Designing a minibinder against Sex-regulated protein janus-A

Our target was Sex-regulated protein janus-A, from Obtectomera, with this sequence: MIFNRNPLIHYNYQSFNSLFQLKKLHLAPSLQQKHPEKKTTKMSSSGVTLDAIPKVDIDKSGVFKYILINVTDKNKQEESPVTIVRGYAHCNYHSDILDEVEGKLQPLQCEVLGGGRISHDADFKRIKIYGYSQGFGKADHEVTANIIKDAYPNYTITISDEGY

The starting design was a minibinder of 73 residues: EPSLLEALQADYSEDLEVIRQQDPEAYRQFLAEARAEGERLESMGPEEQRRERARAFREIGKRIRARAAELQQ

Structure prediction before any mutation:
């Protein structure tokens, strides 16, 4: 297996219909068994669950910082972590992204795995993943690309080992 | 790889400059803390060091930003 450090990864383009597909497919079994109104605690702070978190939440266009995050639920001791991608142009620093994400995902635990930048060209369905975070270090951009590919299956995704 | 202090200086440079101008003792304390924490991290294994550096960077950075905001009121 070659886990390519290759800067070019090409995939078929598809209009995003989005992260919402993942919600649909995985929530059916657990949502019906849980107290659905307790999922309203996701909106109020105490009920966010790992299976409800979008794997990718990034700005729809532009160049912005991103972080790769492992999320765990301390109330489910045997849980597997969920790795997510977050990036927003309104966050000037990588730590701003983490602050915002932690606030939204309370009471889940977030561990940053590294950071970088994303160039998202929605008009041409292209995403470039590169760079690093001064404080959090360089994310494994291959991991980020694989996660983004699932959310954006028809995008051209490239990775650069160079640059900031 | 940048030191913890260098990373904080890169990401919080504007806030640190406010603190340097208006509360130079706090500025020196932040720099000393970052330096000491960076040295403490060197004794850890690589995976623990990565996690603890990220935590320290974030916690010190938040305090730098909060102090700068207080001074700019």
């Amino acid at each position: 297996m070659i886990f390519n450090r290759n800067p070019l990864i090409h995939y078929n383009y598809q209009s995003f219909n989005s992260l919402f597909q993942l919600k649909k497919l995985h929530l059916a079994p657990s949502l019906q068994q849980k107290h659905p109104e307790k999922k309203t605690t996701k909106m109020s702070s105490s009920g966010v669950t790992l299976d409800a978190i979008p794997k990718v939440d990034i700005d729809k266009s532009g160049v912005f910082k991103y972080i790769l995050i492992n999320v765990t639920d301390k109330n489910k001791q045997e849980e597997s972590p969920v790795t997510i991608v977050r990036g927003y142009a309104h966050c000037n620093y990588h730590s701003d992204i983490l602050d915002e994400v932690e606030g939204k995902l309370q009471p889940l635990q977030c561990e940053v795995l590294g950071g970088g930048r994303i160039s998202h060209d929605a008009d041409f369905k292209r995403i470039k993943i590169y760079g690093y975070s001064q404080g959090f270090g360089k994310a494994d951009h291959e991991v980020t690309a694989n996660i983004i590919k699932d959310a954006y299956p028809n995008y051209t995704i490239t990775i650069s080992d160079e640059g900031y | 790889e940048p030191s913890l202090l260098e990373a904080l200086q890169a990401d919080y440079s504007e806030d640190l400059e406010v603190i340097r101008q208006q509360d130079p003792e706090a500025y020196r304390q932040f720099l000393a803390e970052a330096r000491a924490e960076g040295e403490r991290l060197e004794s850890m294994g690589p995976e623990e060091q990565r996690r603890e550096r990220a935590r320290a960077f974030r916690e010190i950075g938040k305090r730098i930003r909060a102090r700068a905001a207080e001074l700019q009121q």

Every structure here was a computer model, and every binding outcome a prediction drawn from such models, with nothing measured.

Let me begin with the site. One target helix presented Ser95, Leu98 and the acidic Asp96, Asp99 and Glu102. A strand added Glu111, and loops supplied Tyr93, Gln134, Gly135 and Phe136. The binder's first helix rested Ala7, Ala10 and Asp11 against target Gln134. On its third helix, Arg53, Ala54 and Phe57 met that same loop, Arg50 and Arg51 faced the strand, and Arg58, Lys62 and Arg65 paired with the acidic helix.

A script chose the changes, and each trial was built on and compared with the best design so far, which I will call the template.

The first trial was A7H, and in its presence predicted binding was diminished. Binder Ala7 had sat against target Gln134, whereas the histidine variant could not be placed reliably on the target. Perhaps the ring needed more room than a methyl group. The starting design remained the template.

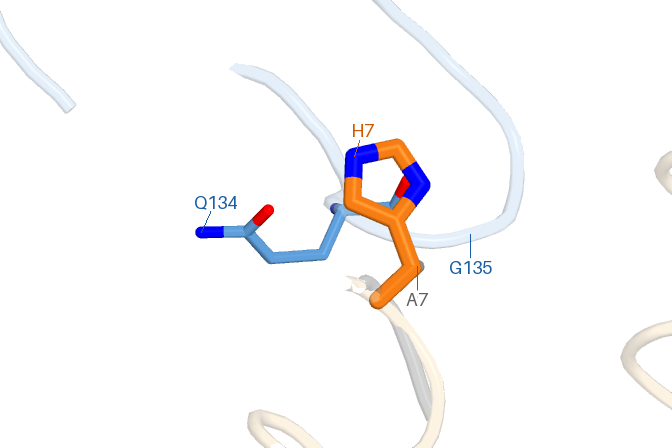
A7H near target Gln134 and Gly135, with the variant laid onto the earlier pose; the old side chain is gray, the new one orange and target residues blue. Only one of the repeated predictions is pictured each time, with dashes for its possible hydrogen bonds; the discussion ignores those that don't recur across predictions.

With R51E and K62I in place, the target was predicted to be engaged worse than by the template. Binder Arg51 had leaned on target Glu111, and binder Lys62 had formed a salt bridge with target Asp99. The variant had no dependable pose. Setting acid against acid and removing a charge pair were both plausible costs, but the trial could not separate them.

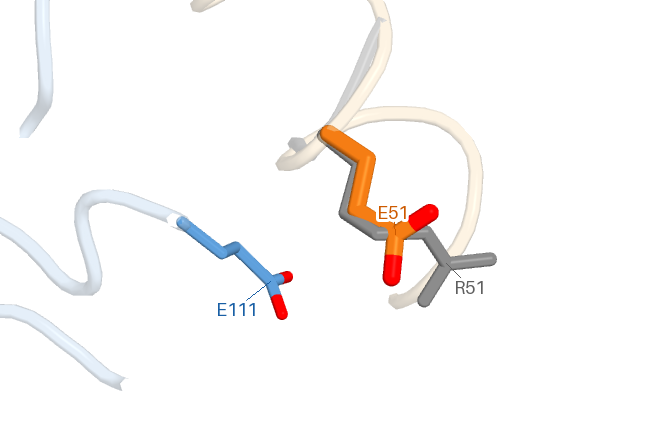
R51E beside target Glu111.

The effect of A7I was to reduce modeled engagement. Again the alanine's contact with target Gln134 gave way to an uncertain pose. Since polar histidine and greasy isoleucine had both fared worse, I inferred that size was the difficulty.

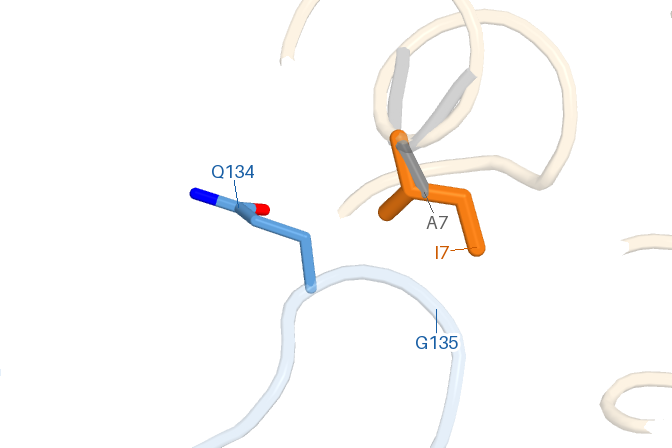
A7I laid onto the earlier pose, with target Gln134 and Gly135.

In the presence of D11F, computed binding appeared weaker. Binder Asp11 had rested on target Gln134, and with phenylalanine no trustworthy arrangement emerged. A hydrophobic ring may have been a poor partner for that polar amide.

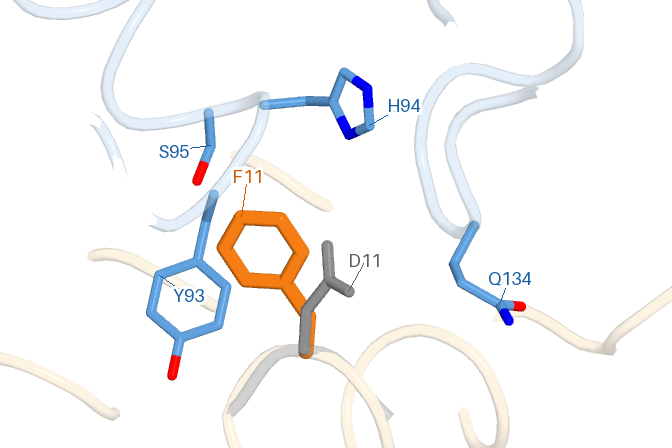
D11F laid onto the earlier pose, with target Tyr93, His94, Ser95 and Gln134.

With D11I and K62T in place, the modeled binder engaged the target less well than the template did. These changes replaced both the acid beside target Gln134 and the lysine paired with target Asp99. The pose was too uncertain to reveal new contacts, and either change could have been responsible.

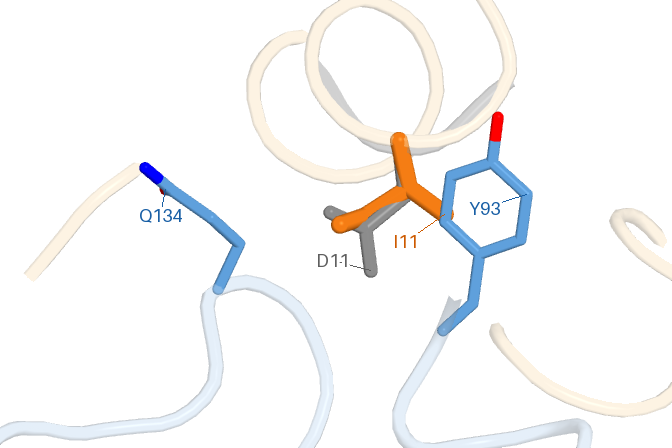
D11I laid onto the earlier pose, with target Tyr93 and Gln134.

The effect of E1Q was to improve predicted engagement. Glu1, at the binder's amino terminus, had made no lasting contact, while Gln1 just grazed target Gly137 in a shifted pose. So faint a touch hardly explained the gain. This variant became the template.

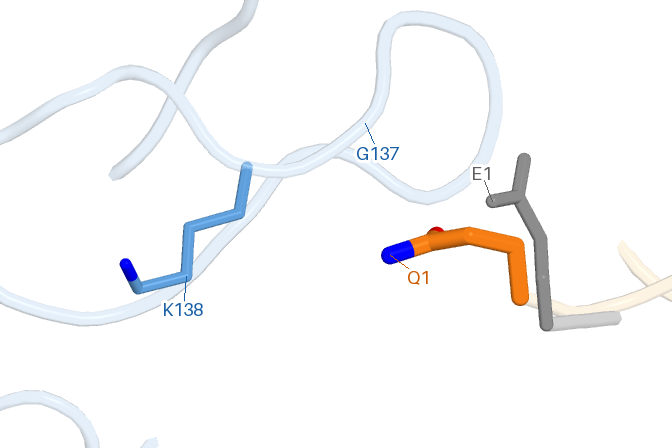
E1Q near target Gly137 and Lys138, with the old binder laid onto the new pose.

In the presence of D23G and R58I, predicted binding was greatly diminished. Asp23, in a binder loop, had no regular partner on the target, but binder Arg58 had lain against target Leu98 and formed salt bridges with Asp99 and Glu102. The variant found no reliable pose. Losing those bridges seemed the likelier cause, although glycine might also have loosened the loop.

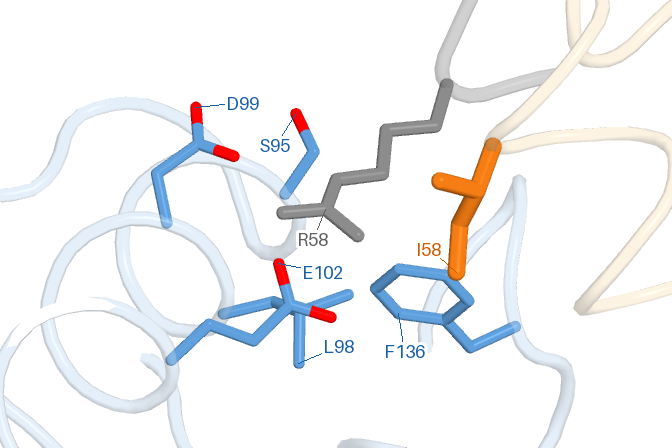
R58I among target Ser95, Leu98, Asp99, Glu102 and Phe136.

With G61M in place, the target was expected to be engaged worse than by the template. Gly61, on the binder's third helix, had made no consistent contact. Methionine only brushed target Ser95, and the pose moved. It apparently added bulk while offering the serine hydroxyl little.

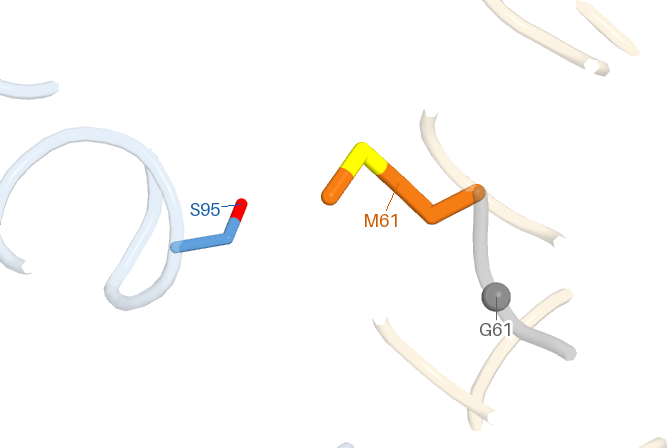
G61M beside target Ser95.

For K62A, the computed effect was reduced engagement. In this template binder Lys62 only just reached target Asp99, and alanine lost even that, although in the shifted pose binder Asp11 gained contact with target Tyr93. A positive charge near the acidic helix may have helped even without a tight pairing, which also fitted the trials containing K62I and K62T.

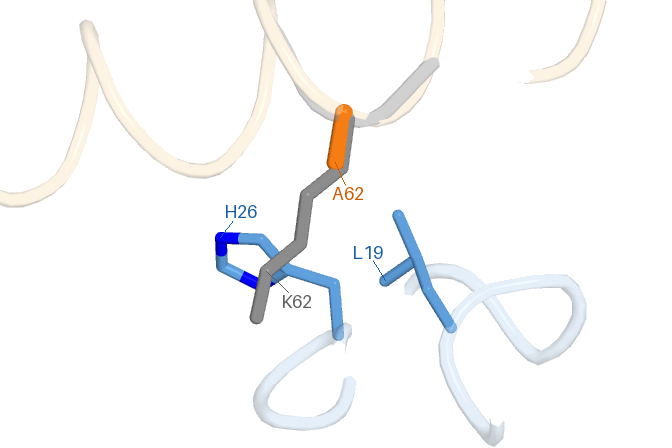
K62A with target Leu19 and His26, the old binder laid onto the new pose.

In the presence of D11E and G61E, predicted binding was enhanced. Binder Asp11 had touched only target Gln134. Glu11 kept that contact, formed a salt bridge with target Lys65, hydrogen-bonded to Tyr164 and rested against Tyr93. Its extra methylene presumably brought the carboxylate within reach. Binder Glu61, meanwhile, made a hydrogen bond to target Ser95 that neither glycine nor methionine had provided. The pose shifted, and binder Ala10 left target Gln134. Neither change could be credited alone, and both entered the template.

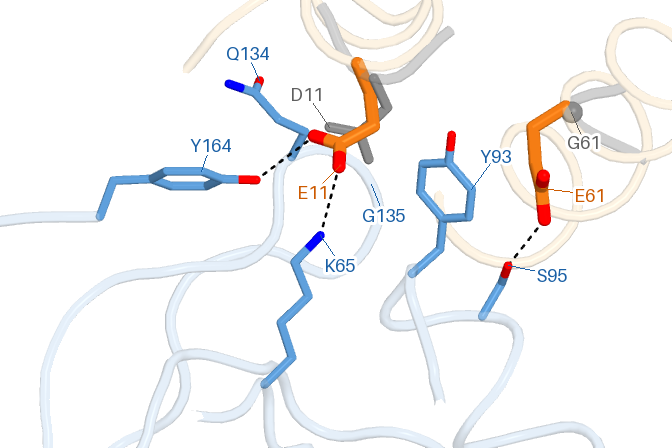
D11E and G61E with target Lys65, Tyr93, Ser95, Gln134, Gly135 and Tyr164.

With F57Y in place, the target was predicted to be engaged far better than by the template. Both rings lay on target Gly135, where the absence of a side chain allows a close approach to the backbone. The new hydroxyl showed no hydrogen bond to the target, but the pose adjusted: binder Ala10 regained target Gln134, and binder Arg58 reached target Phe136. The benefit may therefore have come from better seating overall. Tyr57 was carried forward.

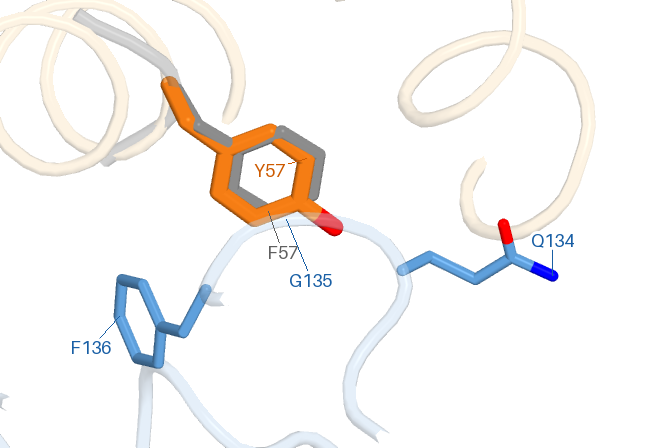
F57Y with target Gln134, Gly135 and Phe136, the old binder laid onto the new pose.

Together, L8F and E42K left modeled engagement comparable to the template's. These positions, on the binder's first and second helices, had no persistent target contact before or after. The pose moved, and neither change was kept.

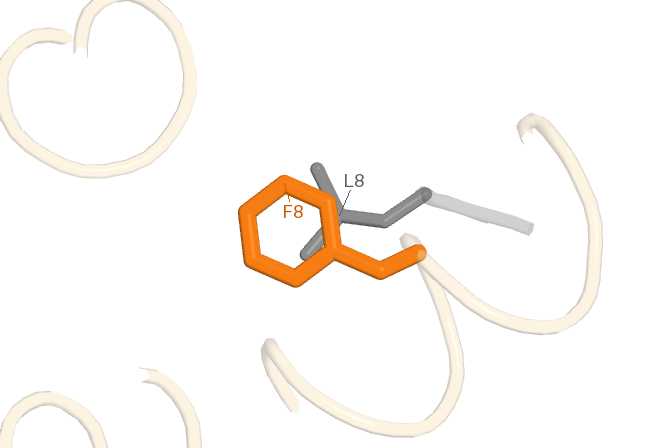
L8F, with no target residue close enough to draw.

In the presence of R58Q and A66R, computed binding fell sharply. In a shifted pose, binder Gln58 still touched target Leu98 and Phe136 and made hydrogen bonds to Ser95 and Asp99, but the arginine's salt bridges to target Asp99 and Glu102 were gone. Binder position 66 had no stable contact either way. As with R58I, I suspected the lost charge, though neither trial isolated it.

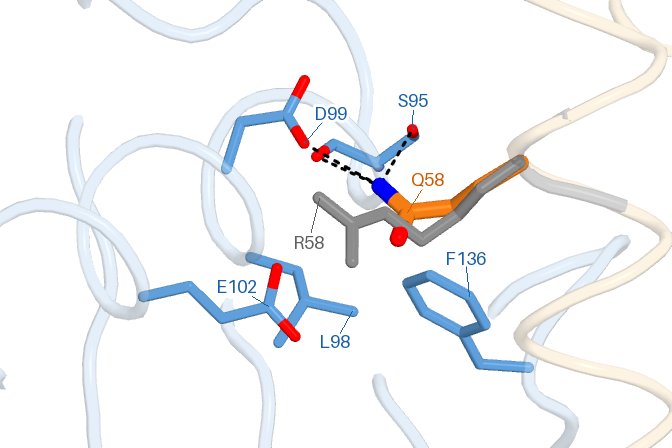
R58Q with target Ser95, Leu98, Asp99, Glu102 and Phe136, the old binder laid onto the new pose.

With E25V in place, the modeled binder engaged the target about as well as the template did. It adopted a different pose, but neither glutamate nor valine at this spot on its second helix held on to the target. The template stood.

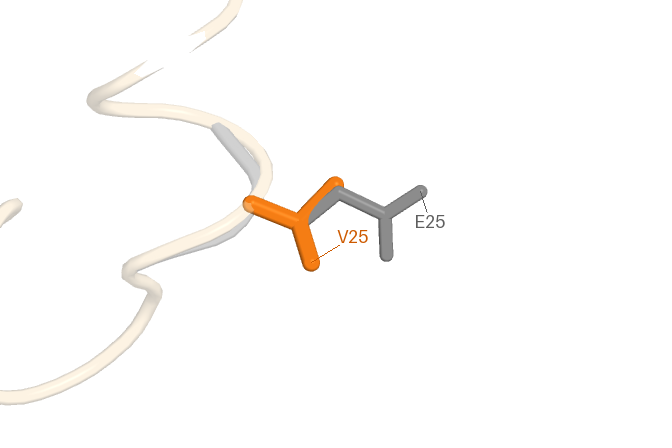
E25V, with the old binder laid onto the new pose and no target residue nearby.

The joint effect of E11L and Y57L was a large reduction in predicted engagement. Binder Glu11 had met target Lys65, Gln134 and Tyr164, and binder Tyr57 had covered target Gly135. The variant could not be positioned with confidence. Leucine offered neither a carboxylate nor a flat ring, and either loss might have mattered.

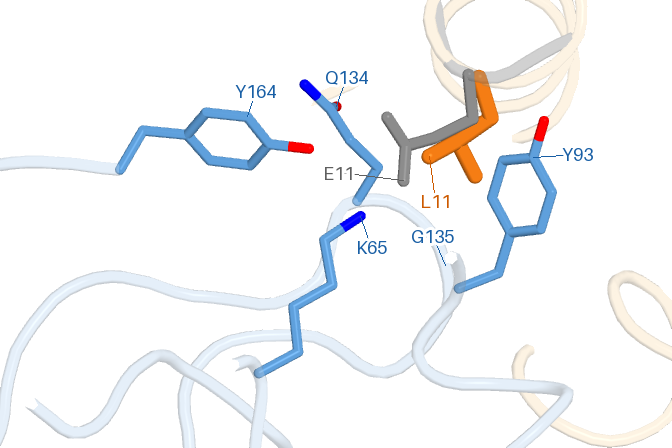
E11L laid onto the earlier pose, with target Lys65, Tyr93, Gln134, Gly135 and Tyr164.

In the presence of R65N, modeled binding appeared much weaker. Binder Arg65 had lain against target Tyr93 while forming a salt bridge with Asp96. Asparagine kept neither contact, and the pose shifted. Here the change stood alone, suggesting that the position needed arginine's reach, its charge, or both.

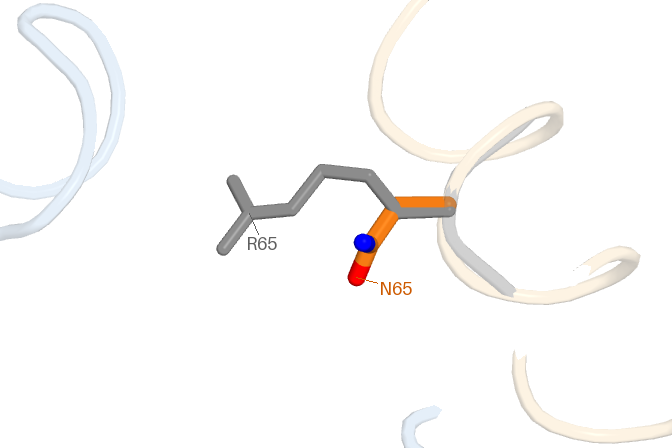
R65N, with the old binder laid onto the new pose and no target residue within drawing range.

With A54Y in place, the target was predicted to be engaged far worse than by the template. Binder Ala54 had nestled against target Phe136, and tyrosine kept that contact while adding a hydrogen bond to its backbone. As the pose moved, binder Arg50 and Arg58 gained hydrogen bonds to target Val112 and Ser95, respectively, but binder Arg53 lost its bond to the backbone of target Gln134. The large ring probably disturbed a close fit, at a cost the added bonds did not repay.

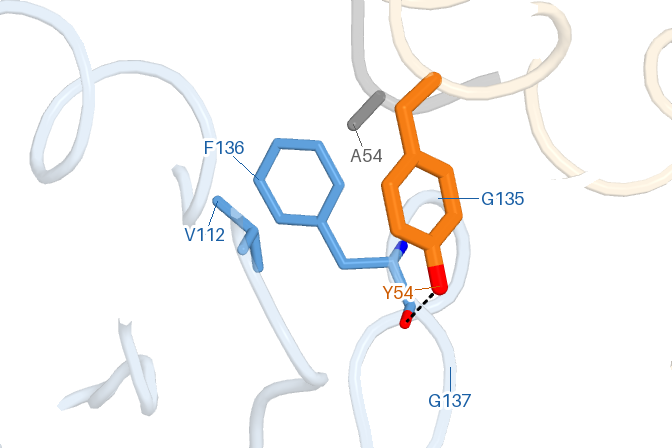
A54Y with target Val112, Gly135, Phe136 and Gly137.

For R63Q, computed engagement was comparable to the template's. Binder Arg63 had skimmed target Phe16, whereas glutamine settled against target Phe20, and the shifted pose brought binder Glu61 against target Ser95. The exchange gave no clear advantage and was not kept.

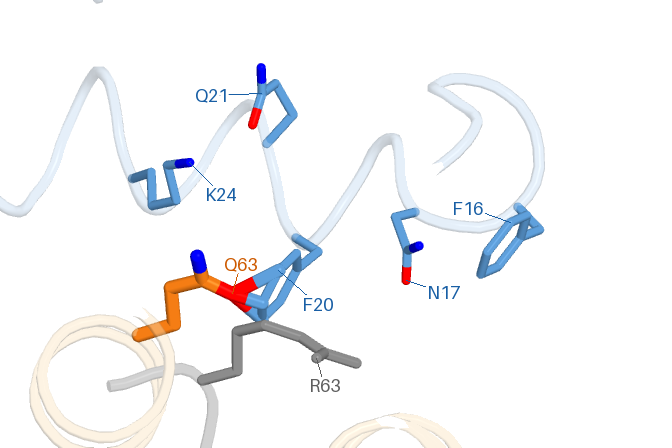
R63Q with target Phe16, Asn17, Phe20, Gln21 and Lys24.

In the presence of A66D, predicted binding appeared essentially unaffected. The pose shifted, but neither alanine nor aspartate at this position on the binder's third helix maintained a target contact. The template was retained.

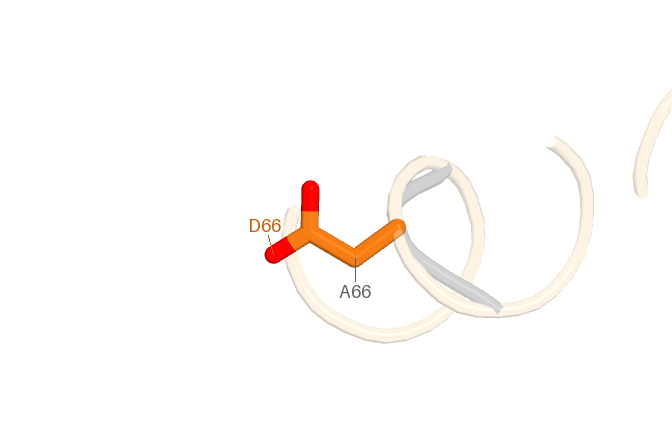
A66D, with the old binder laid onto the new pose and no target residue near enough to show.

The best design overall carried E1Q, D11E, F57Y and G61E. Its modeled interface was confident, and it was predicted to bind far better than the starting design.

This was its sequence: QPSLLEALQAEYSEDLEVIRQQDPEAYRQFLAEARAEGERLESMGPEEQRRERARAYREIEKRIRARAAELQQ

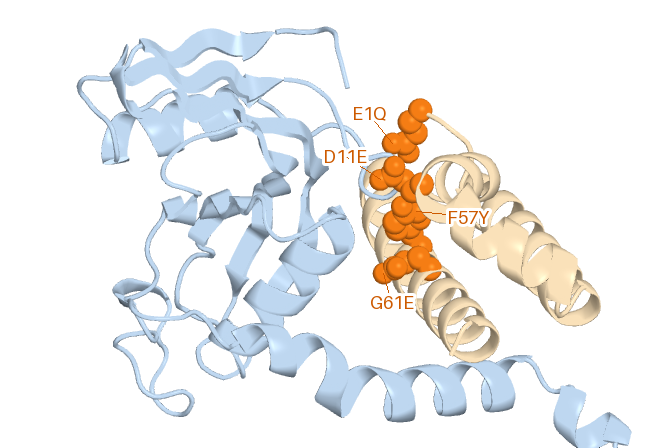
The whole final complex, with the target pale blue, the binder pale orange and side chains that differ from the start as orange spheres.

So what did this target want from a binder? The predictions favored a third helix with long, positive side chains facing the target's acids: Arg58 at Asp99 and Glu102, Lys62 at Asp99, and Arg65 at Asp96 and alongside Tyr93. Binder Arg50 and Arg51 paired with target Glu111, and binder Arg53 held the backbone of target Gln134 and Gly135, although none of those was tested alone.

Against that target loop, the predictions favored small residues at binder positions 7 and 54 and tyrosine at 57. They also favored glutamates, introduced together, at binder position 11, reaching target Lys65 and Tyr164, and at 61, reaching target Ser95, even though Glu61 lay near the like charge of target Asp99. Glutamine was preferred to glutamate at binder position 1 for no evident reason, while the changes tried at 8, 25, 42, 63 and 66 made little difference. What the predictions advised against in the binder was bulk at 7 or 54, hydrophobic side chains at 11 or 61, and any loss of the positive charges facing the target's acidic helix.